A tyrosine on a loop of the target, a YdhG-like domain-containing protein from Micrococcales, lay surrounded by side chains of the starting nanobody. All structures and effects described here were computed rather than measured.

Target sequence: MGTAVITYLSTIDGADRAALERVYKIAREIVPEAQEGTSYGMAALIYRGKGLIATVRAKKFLALYPYSGAVVAANLNVLANFETTTGSIHYSAEHQLPDIALQSIVTARRAEIDAKTR

Starting nanobody: EVQLVESGGGVVQPGGSLRLSCAASGFTLDEYIMYWYRQAAGIERELIASIGIVGFTDYVDSVKGRFTISRDNSENTMYLQMNSLRAEDTGLYYCAKIDEEAGFDEDNLEEHLYWGQGTLVTVSS

Predicted structure:
Amino acid sequence: MGTAVITYLSTIDGADRAALERVYKIAREIVPEAQEGTSYGMAALIYRGKGLIATVRAKKFLALYPYSGAVVAANLNVLANFETTTGSIHYSAEHQLPDIALQSIVTARRAEIDAKTR
Amino acid sequence: EVQLVESGGGVVQPGGSLRLSCAASGFTLDEYIMYWYRQAAGIERELIASIGIVGFTDYVDSVKGRFTISRDNSENTMYLQMNSLRAEDTGLYYCAKIDEEAGFDEDNLEEHLYWGQGTLVTVSS
Repeated sequence: MGTAVITYLSTIDGADRAALERVYKIAREIVPEAQEGTSYGMAALIYRGKGLIATVRAKKFLALYPYSGAVVAANLNVLANFETTTGSIHYSAEHQLPDIALQSIVTARRAEIDAKTR
Repeated sequence: EVQLVESGGGVVQPGGSLRLSCAASGFTLDEYIMYWYRQAAGIERELIASIGIVGFTDYVDSVKGRFTISRDNSENTMYLQMNSLRAEDTGLYYCAKIDEEAGFDEDNLEEHLYWGQGTLVTVSS
């Protein structure tokens, strides 16, 4: 279903929308074959049938979900200035993840999917 | 306090239908991703359906076309309409709410959910 992300983003405006769009733009640059879809009820980029990443507005923050606690744990060094949980990274329009952090997270998740999909 | 109370379970013959309800309190249901799980005796809980904030739904293949997840935001209640029930659908059915602050780990998703107590569905001739 090739429009889930753009449909979700249409419900958000302003700086939050721009921040979320930036994450998806960078993710597509790294994994250009990823397609829009849903994963676990959430609009996401889908790679080889699995959720690559999703990023959404929550009540208190913007959240990046790589669908993997291992990916978050492996990238804590580039996330030092951001609050993380087992499976999420919290950011805001005013304090966004740097390009290098996003690239590292997306690359790690792609590699995880490739390893599981052999 | 987050509370989820399932109801609507019962005994039904194969091919029959049931509608499960999940009444939520302590939060606004349509602000969170919500799930239905089931658990057959002696087996781990299985995610079977999900509904997202804007209403996107996903289903496990074994229930696609037979089960429909939905919600009524005015009643703060989620539903699972189950049609064409089979013996393998027998089990305890739970609704669940994502803990957005705990995050999303697909290998351990269950550790990040708030759970109801479950409602029993028995499909038996």

Numbering runs sequentially along each chain, not by an antibody scheme. That tyrosine, target Tyr40, met binder Tyr35 in CDR1, Leu47 in the framework, and Phe104, Glu106 and Leu109 in CDR3. CDR2 lay against target Gly41, while acidic CDR3 residues paired with target Lys50, Arg109 and Lys116. Each candidate was compared with the parent sequence, meaning the best design up to that point.

The first candidate combined S50M and E100D. Binder Ser50, in CDR2, had hydrogen-bonded to the backbone of target Gly41, and Glu100, in CDR3, had brushed a target patch including Ala58, Phe61 and Tyr65. The predicted effect on binding was negative. No reliable bound structure emerged, so the contacts could not explain the loss, and neither mutation could be blamed alone.

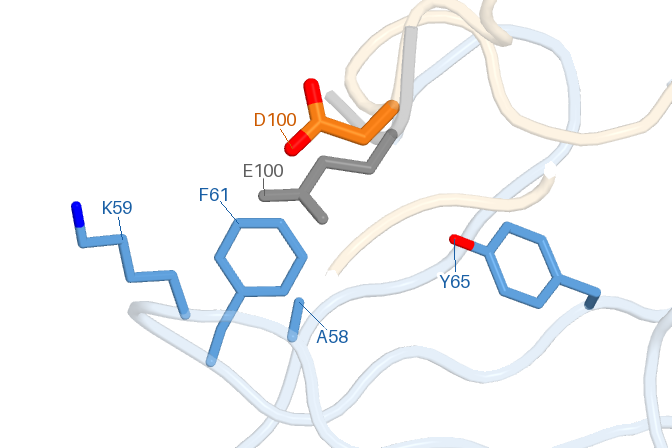
E100D near target Ala58, Lys59, Phe61 and Tyr65, with the old side chain gray, the new one orange and target residues blue. Dashes in these pictures mark polar contacts in a single prediction; the discussion ignores those that don't recur across predictions.

F104Y added a hydroxyl to a CDR3 ring that had nestled among target Tyr40, Met42, Tyr65 and Tyr67. What it produced was weaker predicted binding. The nanobody could not be placed with confidence, but this largely hydrophobic pocket plausibly had little room for a longer, more polar side chain.

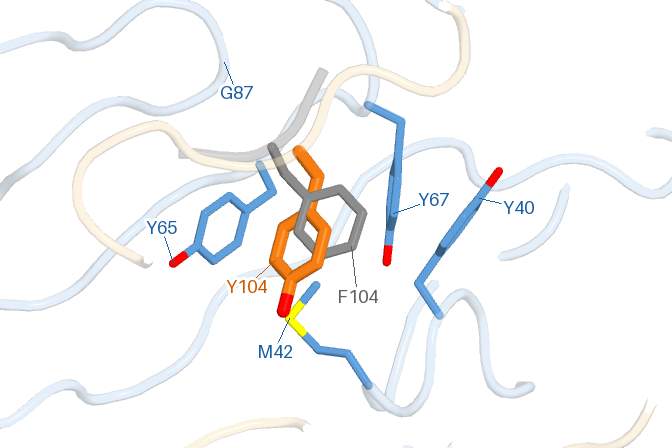
F104Y among target Tyr40, Met42, Tyr65, Tyr67 and Gly87.

G103I and F104I changed the same pocket residue together with binder Gly103, which had grazed target Tyr65, Thr85, Gly87 and Ser88. With both introduced, the modelled affinity fell sharply, and the binding geometry became uncertain. Adjacent beta-branched residues may have restricted a backbone that glycine had left flexible, although this candidate could not separate their effects.

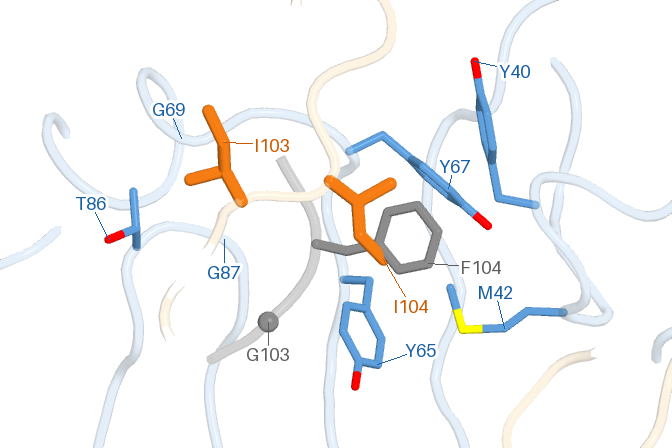
G103I and F104I beside target Tyr40, Met42, Tyr65, Tyr67 and Gly87.

Another candidate paired G103S, at that same glycine, with I51L in CDR2, where Ile51 had only skimmed target Gly41. With these included, the binder was expected to track the parent sequence closely. Binder Ser103 hydrogen-bonded to the backbone of target Gly87, Leu51 made no lasting contact, and binder Tyr35, Ser50 and Ala102 lost their hydrogen bonds to the target. Gains and losses may have cancelled, and the pair was not kept.

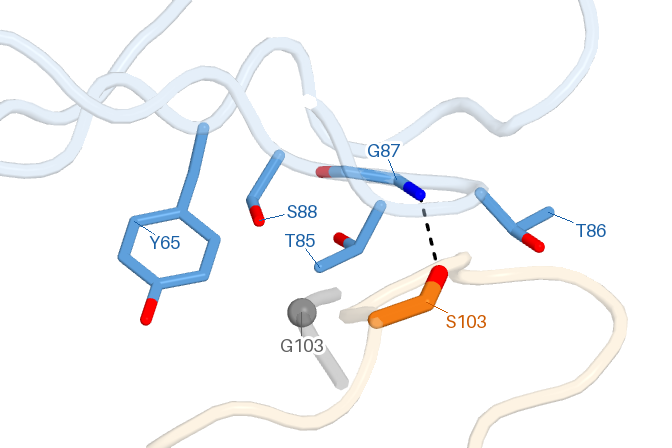
G103S with target Tyr65, Thr85, Thr86, Gly87 and Ser88.

Y35G removed the CDR1 side chain that had rested on target Tyr40 and hydrogen-bonded to its backbone. Relative to the parent sequence, it weakened the predicted association. Binder Gly35 had no stable contact, and the interface shifted: binder Glu100 gained a hydrogen bond to target Tyr65, while binder Phe104 lost its backbone bond to target Gly87. Since losing Tyr35's hydrogen bond had just been tolerated, the missing ring was the likelier cause.

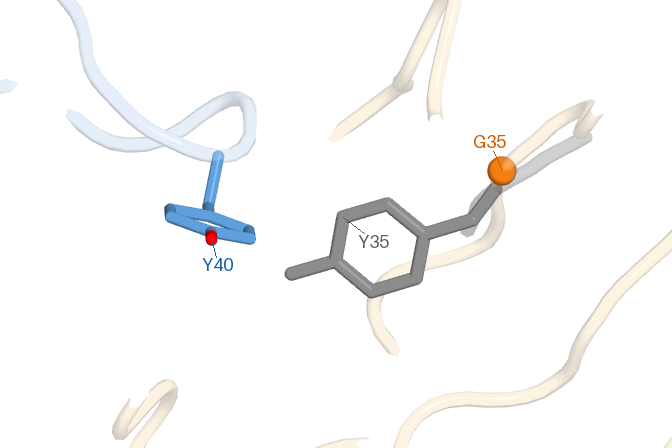
Y35G beside target Tyr40.

S50L put leucine in place of the binder serine that had bonded to the backbone of target Gly41. Its computed effect on binding was strongly negative, and no trustworthy complex was obtained. A side chain so close to the target's main chain probably had little space to grow, which would also fit the earlier candidate containing S50M.

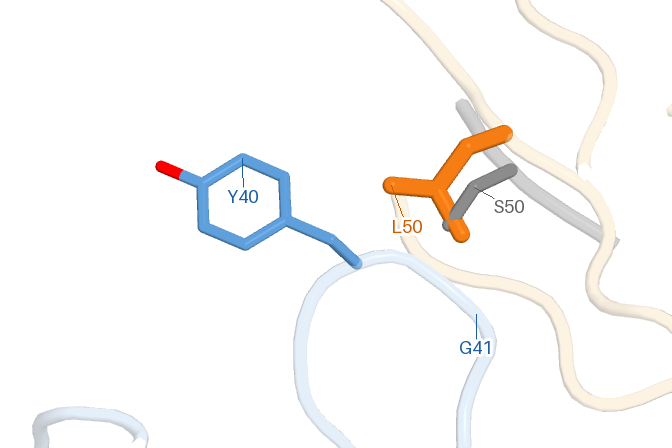
S50L next to target Tyr40 and Gly41.

H112Y altered a CDR3 histidine that had made only glancing contact with target Thr86. What it produced was essentially unaltered predicted binding, and it was set aside. Binder Tyr112 leaned on target Thr86, but binder Asp105 lost both its own packing there and its hydrogen bond to target Gly69, suggesting an even trade.

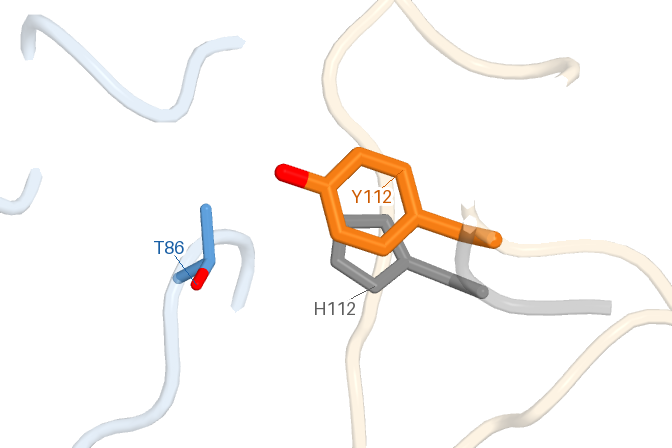
H112Y beside target Thr86.

S50K replaced the binder's small hydrogen-bonding partner for target Gly41 with a long, charged residue. With it introduced, the predicted affinity dropped steeply. There was no dependable structure to inspect, but lysine and leucine differ greatly in polarity and had fared alike, so size seemed the common problem.

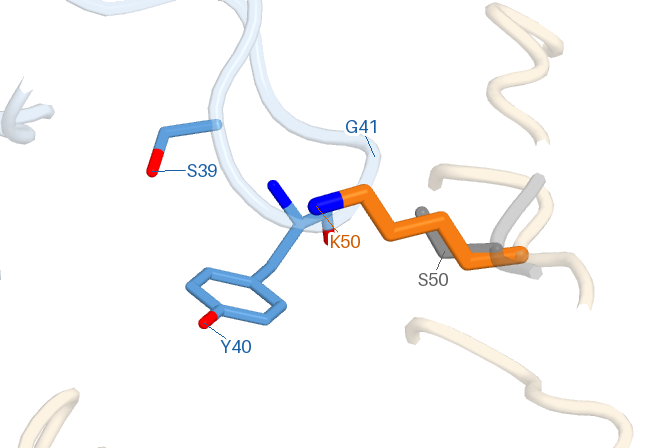
S50K with target Ser39, Tyr40 and Gly41.

E100R and D105N together made CDR3 less acidic. Binder Glu100 had lightly touched the target patch around Lys59 and Tyr65, while Asp105 had sat against target Gly69 and Thr86 and bonded to the Gly69 backbone. Relative to the parent sequence, the pair weakened the modelled association, leaving the bound arrangement unresolved. Added positive charge may have suited this lysine-bearing surface poorly, though neither mutation was tested alone.

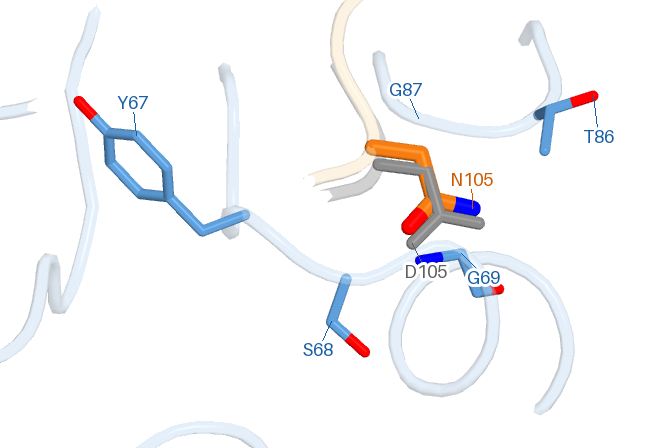
D105N near target Tyr67, Ser68, Gly69, Thr86 and Gly87.

Y35G, again removing the ring that met target Tyr40, was then combined with E101R in CDR3, where Glu101 had brushed target Thr85, Ser88 and His90. The predicted effect on binding was negative. Binder Gly35 held no steady contact, Arg101 only grazed target Thr85 and Ser88, and binder Phe104 again lost its backbone bond to target Gly87. Y35G had been harmful alone, and the arginine apparently did not make up for it.

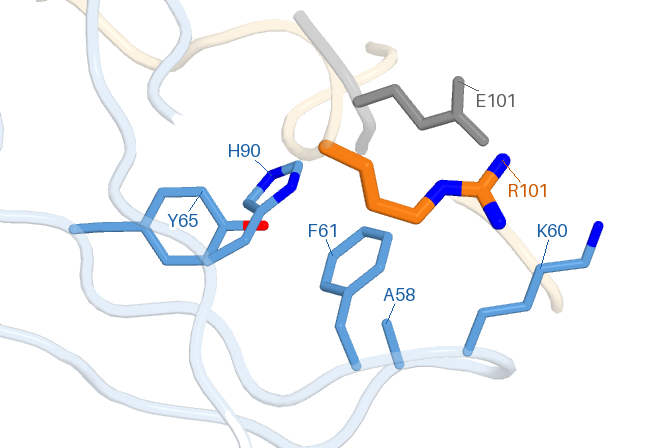
E101R with target Ala58, Lys60, Phe61, Tyr65 and His90.

D30S and A102M changed a CDR1 aspartate with no persistent target contact and a CDR3 alanine whose backbone had bonded to target Thr85. What they produced was tighter predicted binding, and this candidate became the parent sequence. Binder Met102 kept that bond, laid its side chain against Thr85 and paired its backbone with target Gly87. Nearby, binder Glu100 engaged target Ala58 and Tyr65, and binder Glu101 bonded to target His90, although binder Asp58 lost its hydrogen bond to target Thr38. Binder Ser30 still made no stable contact, so methionine was the likelier contributor, but its effect was not isolated.

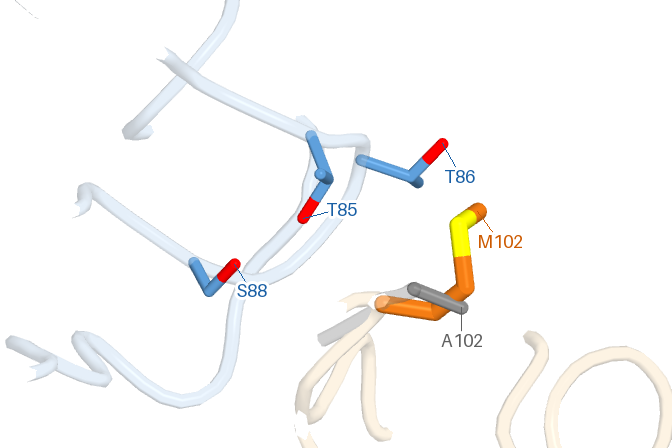
A102M beside target Thr85, Thr86 and Ser88.

E31Y replaced the CDR1 glutamate that had formed a salt bridge with target Lys59. As long as it was included, the binder was expected to perform much like the parent sequence, which stayed unchanged. Binder Tyr31 found no lasting partner, so the salt bridge probably contributed little, as is common where water competes for charged groups.

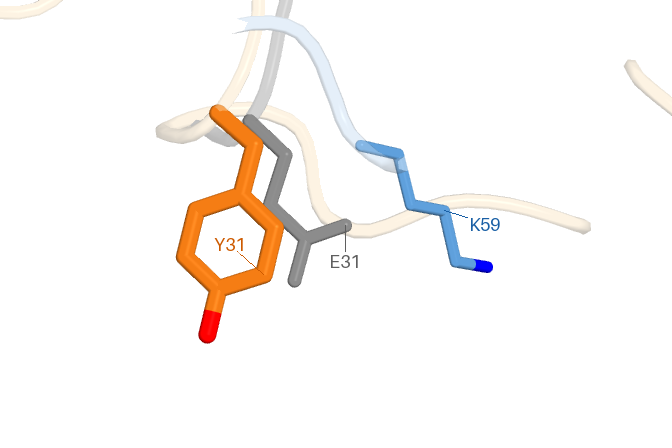
E31Y near target Lys59.

F104L exchanged the binder's pocket ring for a smaller aliphatic group. In this parent sequence, Phe104 had contacted target Tyr40, Met42, Tyr65 and Tyr67, with backbone bonds to target Ser68 and Gly87. With leucine introduced, the computed affinity rose, and the mutation was carried forward. Leu104 gave up target Tyr65 and the Ser68 bond but kept the rest. Binder Asp58 regained its hydrogen bond to target Thr38, and binder Asp105 settled against target Ser68. A smaller occupant may have let its neighbours seat better, consistent with the poor result for tyrosine.

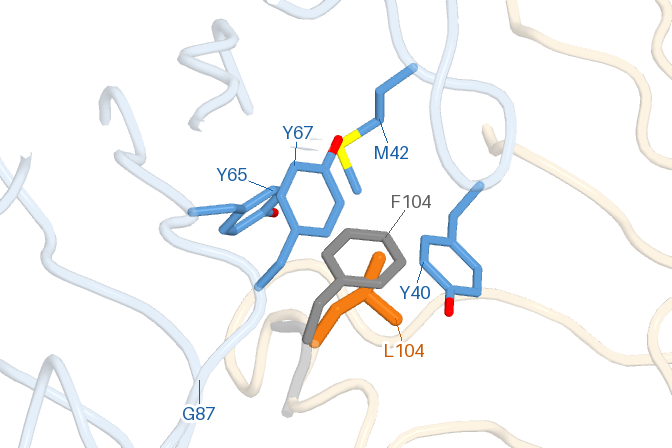
F104L among target Tyr40, Met42, Tyr65, Tyr67 and Gly87.

D105Y and D107Q removed two CDR3 carboxylates. Binder Asp105 had lain against target Ser68 and Gly69, bonding to the latter's backbone, and Asp107 had formed a salt bridge with target Lys116. With both mutations included, the binder was predicted to fall far short of the parent sequence. No credible placement emerged. Lost charge pairing or crowding by the tyrosine could have been responsible.

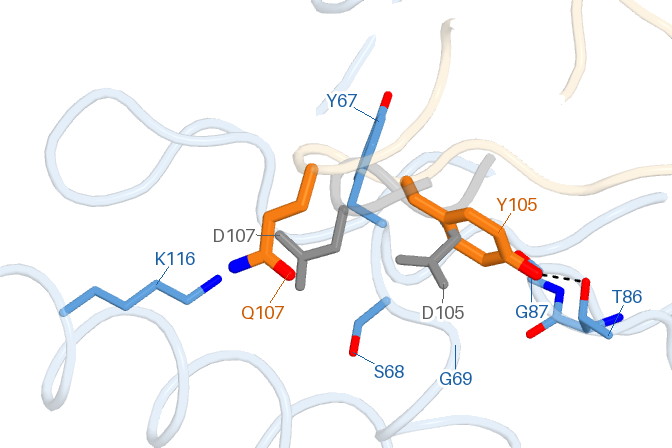
D105Y and D107Q with target Tyr67, Ser68, Gly69, Thr86 and Lys116.

D99N and L104I both lay in CDR3. Binder Asp99 had no stable target contact, whereas Leu104 had touched target Tyr40, Met42 and Tyr67 and paired its backbone with target Gly87. Relative to the parent sequence, the mutations strengthened the predicted association, and both were kept. Binder Asn99 likewise lacked a steady partner, while Ile104 contacted target Tyr40 and Tyr67 and moved its backbone bond to target Ser68. Binder His112 traded packing on target Thr86 for a hydrogen bond, and binder Glu101 lost a backbone bond to target Ser88. These exchanges did not clearly explain the gain. Still, isoleucine was evidently acceptable here, hinting that G103I had driven the earlier loss, albeit in a different background.

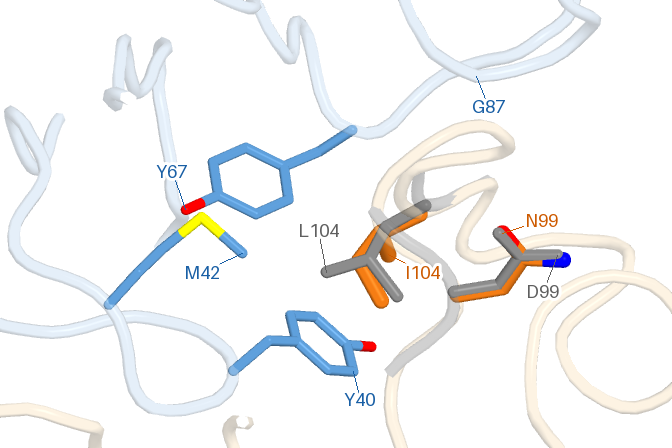
L104I and D99N with target Tyr40, Met42, Tyr67 and Gly87.

The best design overall carried D30S, D99N, A102M and F104I. It was predicted to bind far better than the starting nanobody, with moderate confidence in the modelled interface.

Final sequence: EVQLVESGGGVVQPGGSLRLSCAASGFTLSEYIMYWYRQAAGIERELIASIGIVGFTDYVDSVKGRFTISRDNSENTMYLQMNSLRAEDTGLYYCAKINEEMGIDEDNLEEHLYWGQGTLVTVSS

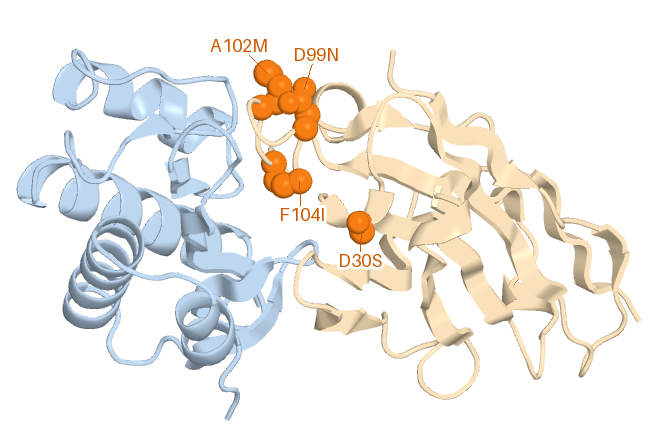
The whole final complex, with the target pale blue, the binder pale orange and the side chains that differ from the start as orange spheres.

The predictions favored a binder that enclosed target Tyr40, using an aromatic ring at position 35 along with Leu47, Leu109 and residues 104 and 106. At binder position 104 they favored a compact aliphatic side chain, leucine or isoleucine, and at 102 probably a longer hydrophobic one against target Thr85. Backbone hydrogen bonds tied CDR3 to target Tyr67, Ser68 and Gly87. The best design also retained the acids at binder positions 105 to 107, which met target Gly69, Arg109 and Lys116 respectively, and binder Phe56 and Asp58 against target Thr38, though none of these was tested singly. Binder positions 31 and 112 tolerated tyrosine without benefit. The changes to avoid were bulky residues at 50, glycine at 35 and tyrosine at 104, and, less certainly, isoleucine at 103 and the removal of target-facing acids from CDR3.